# An antibody meets a LysM domain, edit by edit

The starting design is an antibody Fv modelled against a bacterial LysM peptidoglycan-binding domain-containing protein from the Terrabacteria group.

Target: MSVKFPSQTIPHKITPGDTLYSLAKHHNTTVGAIFSANPGIDPNFLQVGQNIYIPVFKPVAIAKSP

Starting design: VH: QVQLVQSGAELKKPGSSVKVSCKASGYTFTDNFINWVKQAPGQGLEWIGRILPYNGEIHYNQDFKDKATLTVDKSTNTAYMELSSLRSEDTAVYYCARQILDTIEDWGQGTLVTVSS VL: DIQMTQSPSTLSASVGDRVTITCKASENIWKIFSWYQQKPGKAPKLLIYGASKLHTGVPSRFSGSGSGTDFTLTISSLQPDDFATYYCGQNYYDTVTFGQGTKVEVK

Predicted complex (target, then binder):
Amino acid sequence: MSVKFPSQTIPHKITPGDTLYSLAKHHNTTVGAIFSANPGIDPNFLQVGQNIYIPVFKPVAIAKSP
Amino acid sequence: QVQLVQSGAELKKPGSSVKVSCKASGYTFTDNFINWVKQAPGQGLEWIGRILPYNGEIHYNQDFKDKATLTVDKSTNTAYMELSSLRSEDTAVYYCARQILDTIEDWGQGTLVTVSS
Amino acid sequence: DIQMTQSPSTLSASVGDRVTITCKASENIWKIFSWYQQKPGKAPKLLIYGASKLHTGVPSRFSGSGSGTDFTLTISSLQPDDFATYYCGQNYYDTVTFGQGTKVEVK
């Protein structure tokens, strides 16, 4: 089962044609989660090459547990 | 300064085709979708589709898939919309518009296409 | 497709009136929502993006609010330049849809 909230946030450099919907779909997340990770998104200042932060879901991994 | 300059008005007969141009300046043409919008006389705005000049990616309104063909010429920073098999219902002003991320911001001046028998 | 339902279709008003136009989306579009103004013979002009942010050069008497499905455009004190047709639009999925328009005309 996938978790309700993302386990981490990754940077994404805006590429030609990106939209919040396409980024959410590609990263299996929601536009709402992207808004929460990027307060004050302004399309007039979001150019190709600028970073946006994408919340992602990670499966639970067993590593470095006692 | 961003500008989208469209080709001039067209008078066409039913059954013919028309190609409307939209020349962009003031930004990196390959970065953003160019949207096309129809407005029939006295009517509202109807989205036709959009094309990304970077790679030719196209999204169509399903109602226009068999009517409109979107292309670009990256060497001249120009987007094109071709309408086929023209009918009287295709009489409208057609706009191109630049999209930044999720916002349609800059609009061309419009191109009147008139289809009359 | 996401349907955008605008109300009213036509609005008669006088200079100085407070004008409110509403738009309802058929499903959650978050704030991927804009308002446009169009005058006869002219291209549409972006007024408000992200549901509530004024585009450059838009007078402060215009304001937008809403998120999700219910959105409102308000003109706090109507001016002669504001008689026009207003459209809402969404760009959430890979398709764009507009409301049918609201004509604001002289009472």
């Amino acid at each position: 089962m996938s978790v309700k909230f993302p386990s981490q946030t990754i940077p994404h450099k805006i590429t030609p044609g990106d939209t919040l919907y396409s980024l959410a779909k590609h990263h299996n997340t929601t536009v709402g989660a992207i808004f929460s990770a990027n307060p004050g998104i302004d399309p007039n200042f979001l150019q190709v090459g600028q970073n946006i932060y994408i919340p992602v879901f990670k499966p639970v991994a067993i590593a470095k547990s006692p | 300064q961003v500008q989208l300059v469209q080709s001039g008005a067209e008078l066409k007969k039913p059954g013919s085709s028309v190609k409307v141009s939209c020349k962009a300046s003031g930004y990196t043409f390959t970065d953003n979708f160019i949207n096309w919008v129809k407005q029939a006389p006295g009517q509202g705005l109807e989205w036709i589709g959009r094309i990304l000049p970077y790679n030719g990616e196209i999204h169509y309104n399903q109602d226009f898939k068999d009517k409109a063909t979107l292309t670009v010429d990256k060497s001249t920073n120009t987007a094109y919309m071709e309408l086929s098999s023209l009918r009287s219902e295709d009489t409208a002003v057609y706009y191109c518009a630049r999209q930044i991320l999720d916002t349609i911001e800059d609009w061309g001046q419009g191109t009147l296409v008139t289809v009359s028998s | 497709d996401i349907q955008m339902t605008q109300s009213p279709s036509t609005l008669s008003a006088s200079v100085g009136d407070r004008v409110t136009i509403t738009c309802k989306a058929s499903e959650n579009i978050w704030k991927i929502f804009s308002w446009y103004q169009q005058k006869p013979g002219k291209a549409p002009k972006l007024l408000i993006y992200g549901a509530s942010k004024l585009h450059t050069g838009v007078p402060s008497r215009f304001s937008g609010s809403g998120s999700g499905t219910d959105f409102t455009l308000t003109i706090s004190s109507l001016q002669p330049d504001d008689f026009a047709t207003y459209y809402c639009g969404q760009n959430y999925y890979d398709t764009v849809t507009f409301g049918q328009g609201t004509k604001v005309e002289v009472k």

Antibody residues and edits are marked HC (heavy chain) or LC (light chain), numbered sequentially along each chain. Unmarked residues belong to the target.

The heavy chain's CDR-H1 and CDR-H2 loops cover Pro16 and Gly17, while CDR-H3 lies against Asp18, Thr19, Leu20, Pro43 and Leu46. The light chain meets the helical residues Tyr21, Val31 and Phe35, and the loop around Asp42.

Every structure and outcome here comes from computation, with no affinity measured. Each variant is compared with the parent sequence, the best design up to that point.

## CDR-H3 and its light-chain neighbours

What happens with HC p.Asp102Lys / LC p.Tyr92Leu?

Result: The variant ranks far lower, and the model cannot place it with confidence. In the parent, HC Asp102 in CDR-H3 touches Thr19 and hydrogen-bonds to the Leu20 backbone, while LC Tyr92 in CDR-L3 rests on Tyr21 and Val31. Reversing the charge may break that bond, and leucine offers less surface than tyrosine. Either could be responsible.

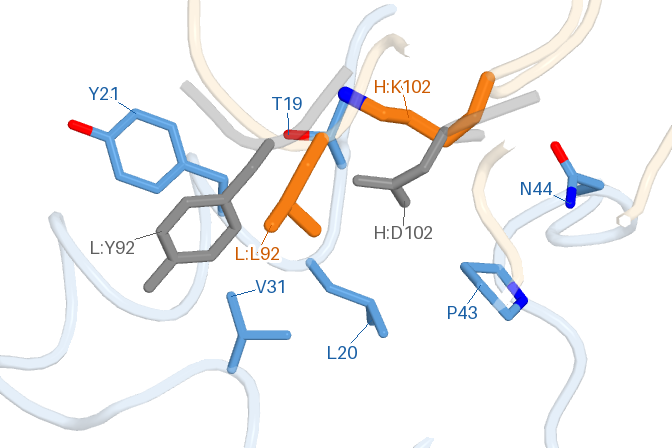
HC p.Asp102Lys / LC p.Tyr92Leu near Thr19, Leu20, Tyr21 and Val31, with old side chains gray, new ones orange and target residues blue. The close-ups each come from a single predicted structure, whose polar contacts are dashed; the text counts only contacts that most of the models share.

How does HC p.Leu101Phe / LC p.Lys53Arg fare?

Result: It is predicted to bind better and becomes the parent sequence. HC Phe101 keeps leucine's contacts with Asp18, Thr19, Leu20 and Leu46 and adds Leu23 and Pro43, suggesting that the ring fills this largely hydrophobic patch more completely. In CDR-L2, LC Arg53 retains lysine's hydrogen bond to the Ile41 backbone, adds one to the Gly40 backbone and forms a salt bridge with Asp42. Both edits plausibly contribute, although HC Asp31 loses its backbone bond with Gly17.

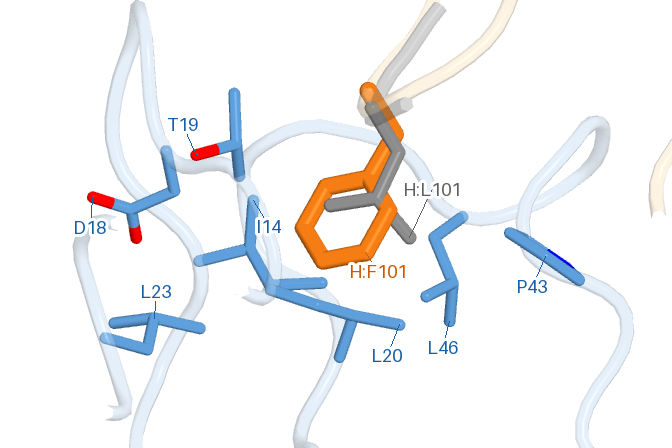
HC p.Leu101Phe among Asp18, Thr19, Leu20, Leu23, Pro43 and Leu46.

What about HC p.Phe101Tyr / LC p.Asp94Tyr?

Result: This pair is expected to hurt badly. HC Tyr101 keeps most of the ring's contacts, trading Leu23 for Ile14, but brings a hydroxyl into greasy surroundings. In CDR-L3, LC Tyr94 still touches Tyr21 but gives up aspartate's salt bridge with Lys25. Both are possible costs.

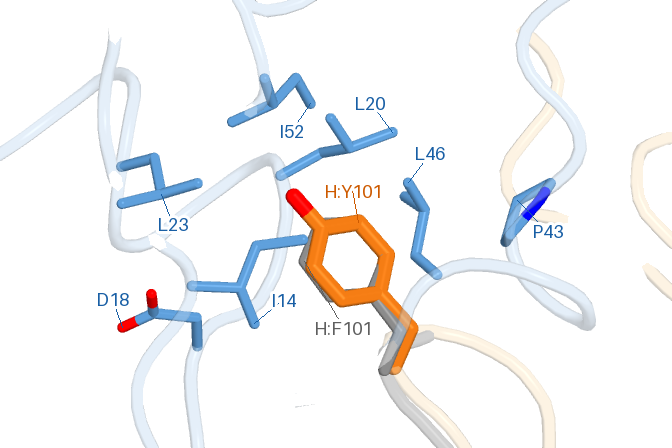
HC p.Phe101Tyr with Ile14, Leu20, Leu23 and Leu46.

Where does HC p.Asp102Asn / LC p.Ile32Lys land?

Result: Far below the parent, with no reliable pose. Asparagine keeps the shape of HC Asp102 but removes its charge, which may weaken the bond to the Leu20 backbone. In CDR-L1, lysine puts a charge where LC Ile32 sat against the nonpolar Leu20 and Phe35.

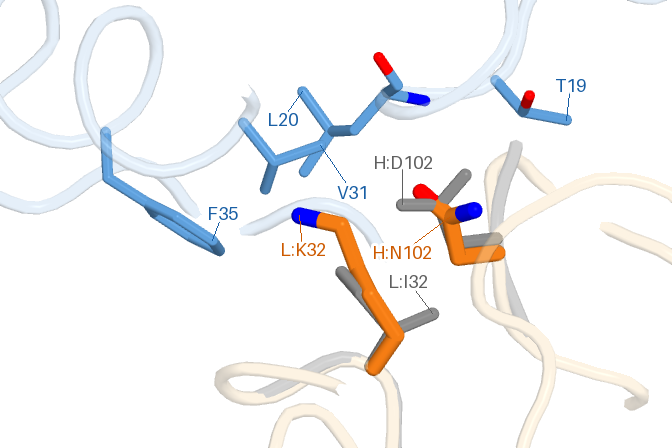
HC p.Asp102Asn / LC p.Ile32Lys, overlaid on the parent's pose, near Thr19, Leu20, Val31 and Phe35.

What does the model make of HC p.Phe101His / LC p.Tyr49Gly?

Result: By the model, it is less likely to bind. HC His101 hydrogen-bonds to the backbones of Asp18 and Leu46, but of phenylalanine's packing partners it keeps only Leu46. Glycine at the framework position LC 49 loses tyrosine's hydrogen bond to Asp42 and merely grazes Asn44. The new polar contacts apparently do not repay these losses.

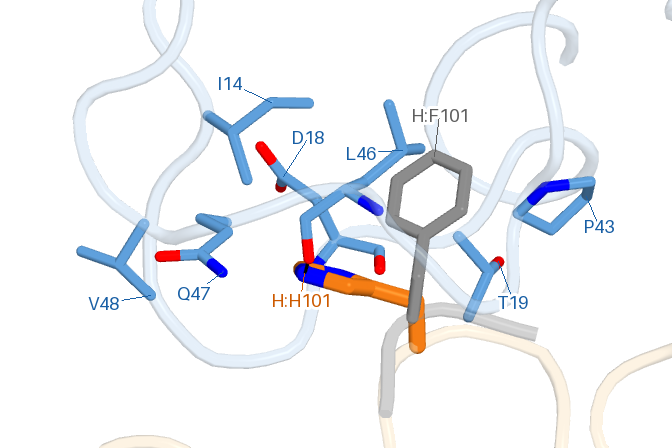
HC p.Phe101His beside Asp18, Pro43 and Leu46.

## The heavy-chain loops

What follows from HC p.Asp31Gln / HC p.Asp102Phe?

Result: The variant is predicted to bind much worse, and its placement is uncertain. HC Asp31 in CDR-H1 touches Val48 in the parent. At HC 102, a phenylalanine side chain cannot reproduce aspartate's hydrogen bond. Three different replacements there have now accompanied a lost pose, which implicates the aspartate, though each came with another edit.

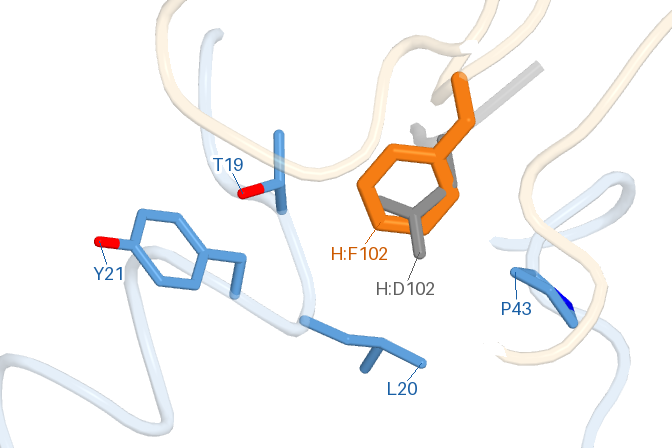
HC p.Asp102Phe near Thr19, Leu20 and Tyr21.

How does HC p.Asp31Gly / HC p.Thr103Glu compare?

Result: It ranks much lower, again without a dependable pose. Glycine removes the side chain beside Val48 and may loosen CDR-H1. Glutamate adds length and charge to CDR-H3, where HC Thr103 only brushes Asn44. Such modest contacts do not explain so large a drop.

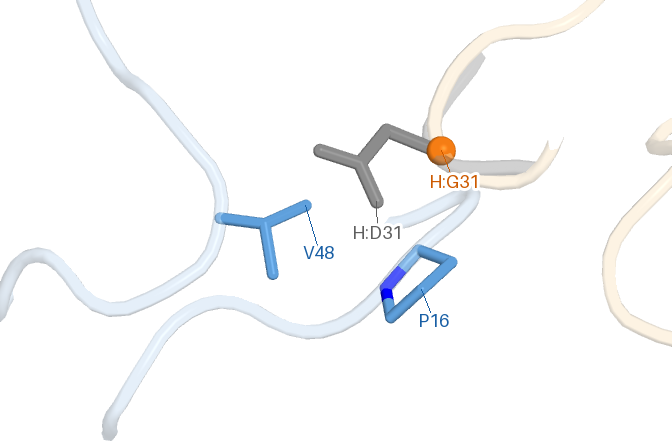
HC p.Asp31Gly, superimposed on the parent's pose, with Pro16 and Val48.

What is the effect of HC p.Leu52Phe / HC p.Glu105Arg?

Result: Binding becomes far less likely by the model, which finds no convincing arrangement. HC Leu52 in CDR-H2 lies against Pro16 and Gly17, where a ring may fit poorly. Arginine reverses the charge of HC Glu105, a CDR-H3 residue that hydrogen-bonds to Asn44 in the parent.

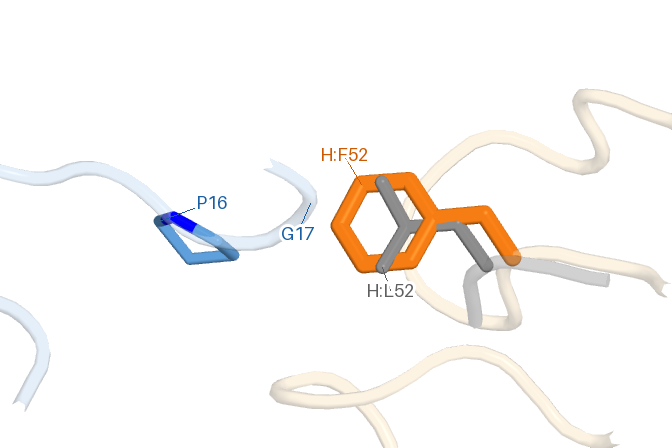
HC p.Leu52Phe next to Pro16 and Gly17.

## Around Leu20 and Pro43

How does HC p.Phe101Gln / LC p.Tyr49Ser turn out?

Result: It falls far down the ranking and yields no trustworthy pose. Flexible, polar glutamine seems a poor match for the leucines around HC Phe101. Serine keeps a hydroxyl at LC 49 but is probably too short to reach Asp42 as tyrosine does.

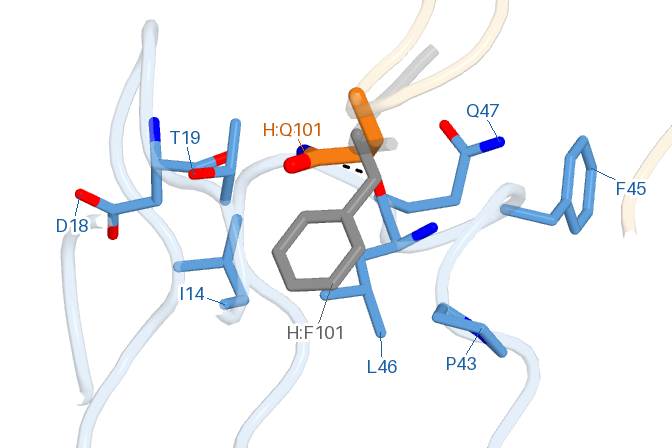
HC p.Phe101Gln with Ile14, Asp18, Pro43 and Leu46.

And HC p.Phe101Leu / LC p.Ile32Met?

Result: The model expects this to hurt considerably. Restoring leucine at HC 101 loses Leu23 and Leu46. LC Met32 keeps Leu20 and Phe35 and adds Val31, and new contacts appear elsewhere, including a hydrogen bond from LC His55 to Asn44. The outcome fits a preference for phenylalanine, but methionine may carry its own cost, and the contacts hardly account for the size of the fall.

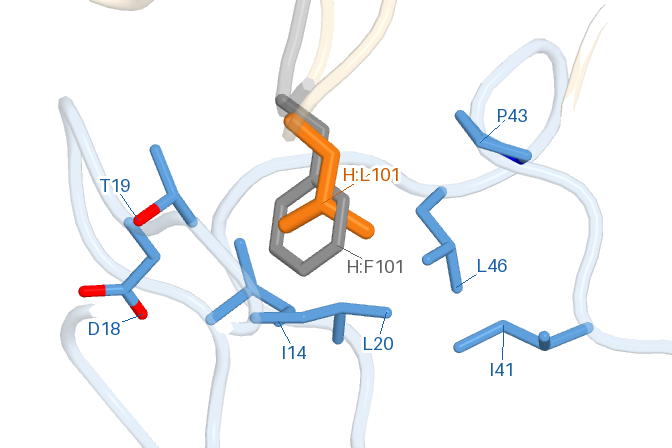
HC p.Phe101Leu among Asp18, Thr19, Leu20, Pro43 and Leu46.

What comes of HC p.Ile100Phe / LC p.Asp94Trp?

Result: Predicted binding is much worse. HC Ile100 in CDR-H3 only skims the target, whereas phenylalanine there settles against Asn44 and Phe45. Its neighbour HC Phe101, however, loses Leu23. LC Trp94 keeps Tyr21 but, like tyrosine earlier, forfeits the Lys25 salt bridge. Extra aromatic surface does not appear to compensate.

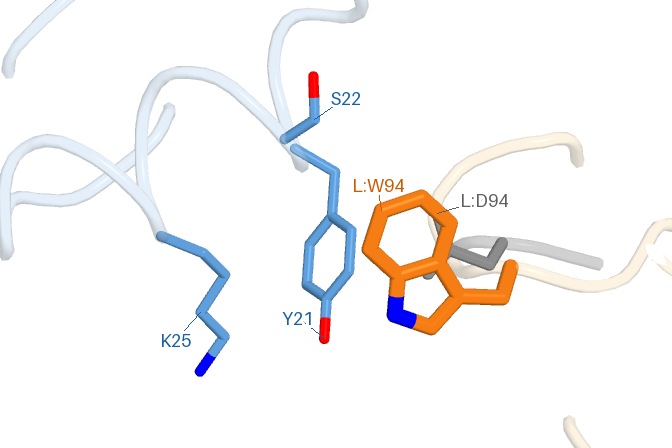
LC p.Asp94Trp beside Tyr21, Ser22 and Lys25.

Where does HC p.Tyr54Gln / HC p.Phe101Pro rank?

Result: It ranks lower than the parent. In CDR-H2, HC Gln54 touches Pro16 just as tyrosine did. HC Pro101 retains only Leu46, and LC Arg53 loses both hydrogen bonds to the target backbone. Proline is the likelier culprit, since it leaves the patch mostly uncovered and may reshape CDR-H3.

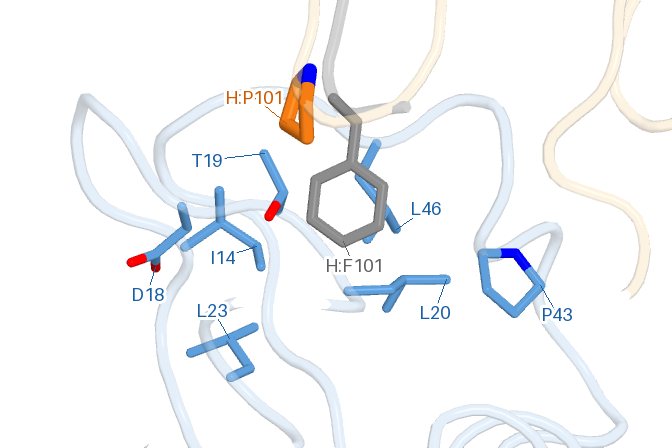
HC p.Phe101Pro with Leu20, Leu23, Pro43 and Leu46.

## The rim of the interface

What does LC p.Tyr49Leu / LC p.Tyr93Asn do?

Result: The ranking is essentially unchanged, and the parent stays. LC Leu49 gives up the Asp42 contacts and only just reaches Asn44, while LC Arg53 loses its bond to Ile41. In CDR-L3, LC Asn93 still touches Tyr21. Neither tyrosine looks indispensable, although the two edits could be offsetting each other.

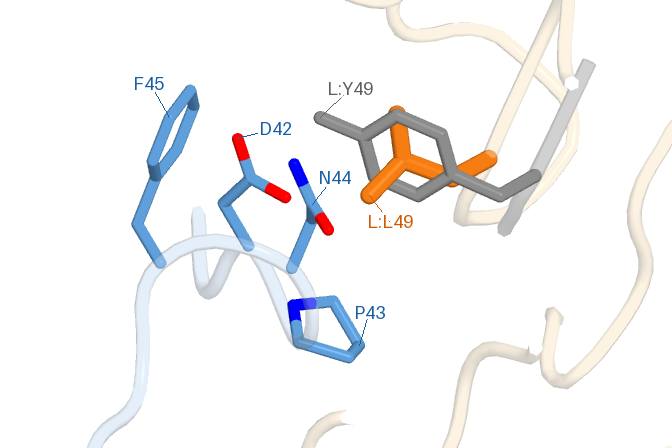
LC p.Tyr49Leu near Asp42, Pro43, Asn44 and Phe45.

How about HC p.Leu52Glu / LC p.Tyr93Trp?

Result: This variant is far less likely to bind, by the model, and has no well-defined pose. Glutamate brings a charge to the spot against Pro16 and Gly17, which have none to balance it. Tryptophan may crowd Tyr21. Neither replacement tried for HC Leu52 has held a pose, though their partner edits could be to blame.

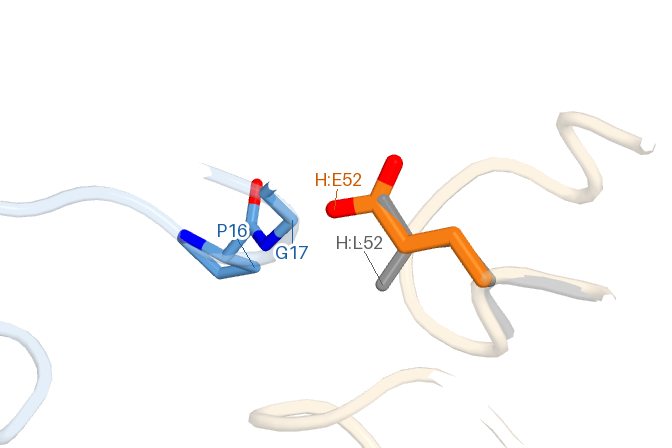
HC p.Leu52Glu beside Pro16 and Gly17.

What happens with HC p.Asn32Tyr / LC p.Tyr93Lys?

Result: It ranks higher and becomes the parent sequence. HC Asn32 in CDR-H1 had no lasting contact with the target. Tyrosine rests against Val48 and hydrogen-bonds to both Gln47 and the Val48 backbone, and HC Asp31 regains its backbone bond with Gly17. LC Lys93 keeps the Tyr21 contact, though LC Asp94 loses its own. The new bonds point to HC Tyr32 as the main contributor, but no variant tests it alone.

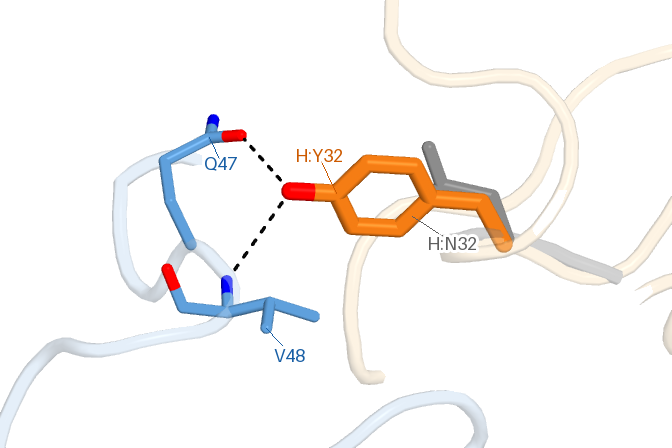
HC p.Asn32Tyr with Gln47 and Val48.

## What this target wants from a binder

The best design carries HC p.Asn32Tyr / HC p.Leu101Phe / LC p.Lys53Arg / LC p.Tyr93Lys. It ranks far higher than the start, with a moderately confident predicted interface.

Final design: VH: QVQLVQSGAELKKPGSSVKVSCKASGYTFTDYFINWVKQAPGQGLEWIGRILPYNGEIHYNQDFKDKATLTVDKSTNTAYMELSSLRSEDTAVYYCARQIFDTIEDWGQGTLVTVSS VL: DIQMTQSPSTLSASVGDRVTITCKASENIWKIFSWYQQKPGKAPKLLIYGASRLHTGVPSRFSGSGSGTDFTLTISSLQPDDFATYYCGQNYKDTVTFGQGTKVEVK

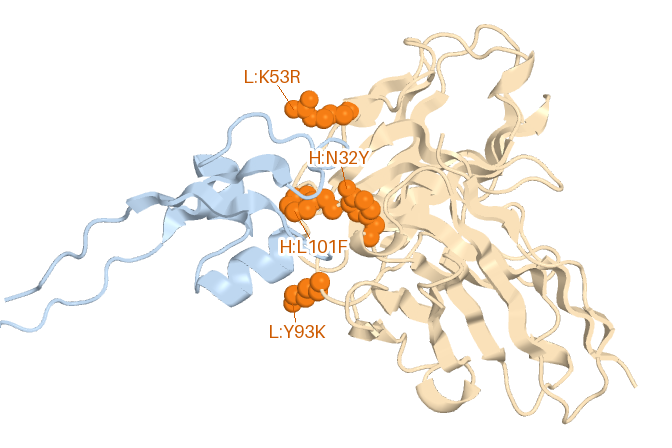
The whole final complex, with the target pale blue, the binder pale orange and side chains that differ from the start as orange spheres.

Because edits came in pairs, preferences at single positions are inferences. At the centre, the predictions favor a nonpolar ring at HC 101, covering Leu20, Leu23, Pro43 and Leu46, beside an aspartate at HC 102 that bonds to the Leu20 backbone.

Around that core, they favor tyrosine at HC 32 for Gln47 and Val48, and arginine at LC 53 for the Gly40 to Asp42 loop. They also support keeping leucine at HC 52 against Pro16 and Gly17, isoleucine at LC 32 against Leu20 and Phe35, and tyrosine at LC 92 against Tyr21 and Val31. There is some latitude for leucine at LC 49 and for asparagine or lysine at LC 93.

The predictions argue against smaller or more polar residues at HC 101, replacing HC Asp102, charges at HC 52 or LC 32, and bulky aromatics in place of LC Asp94 near Lys25.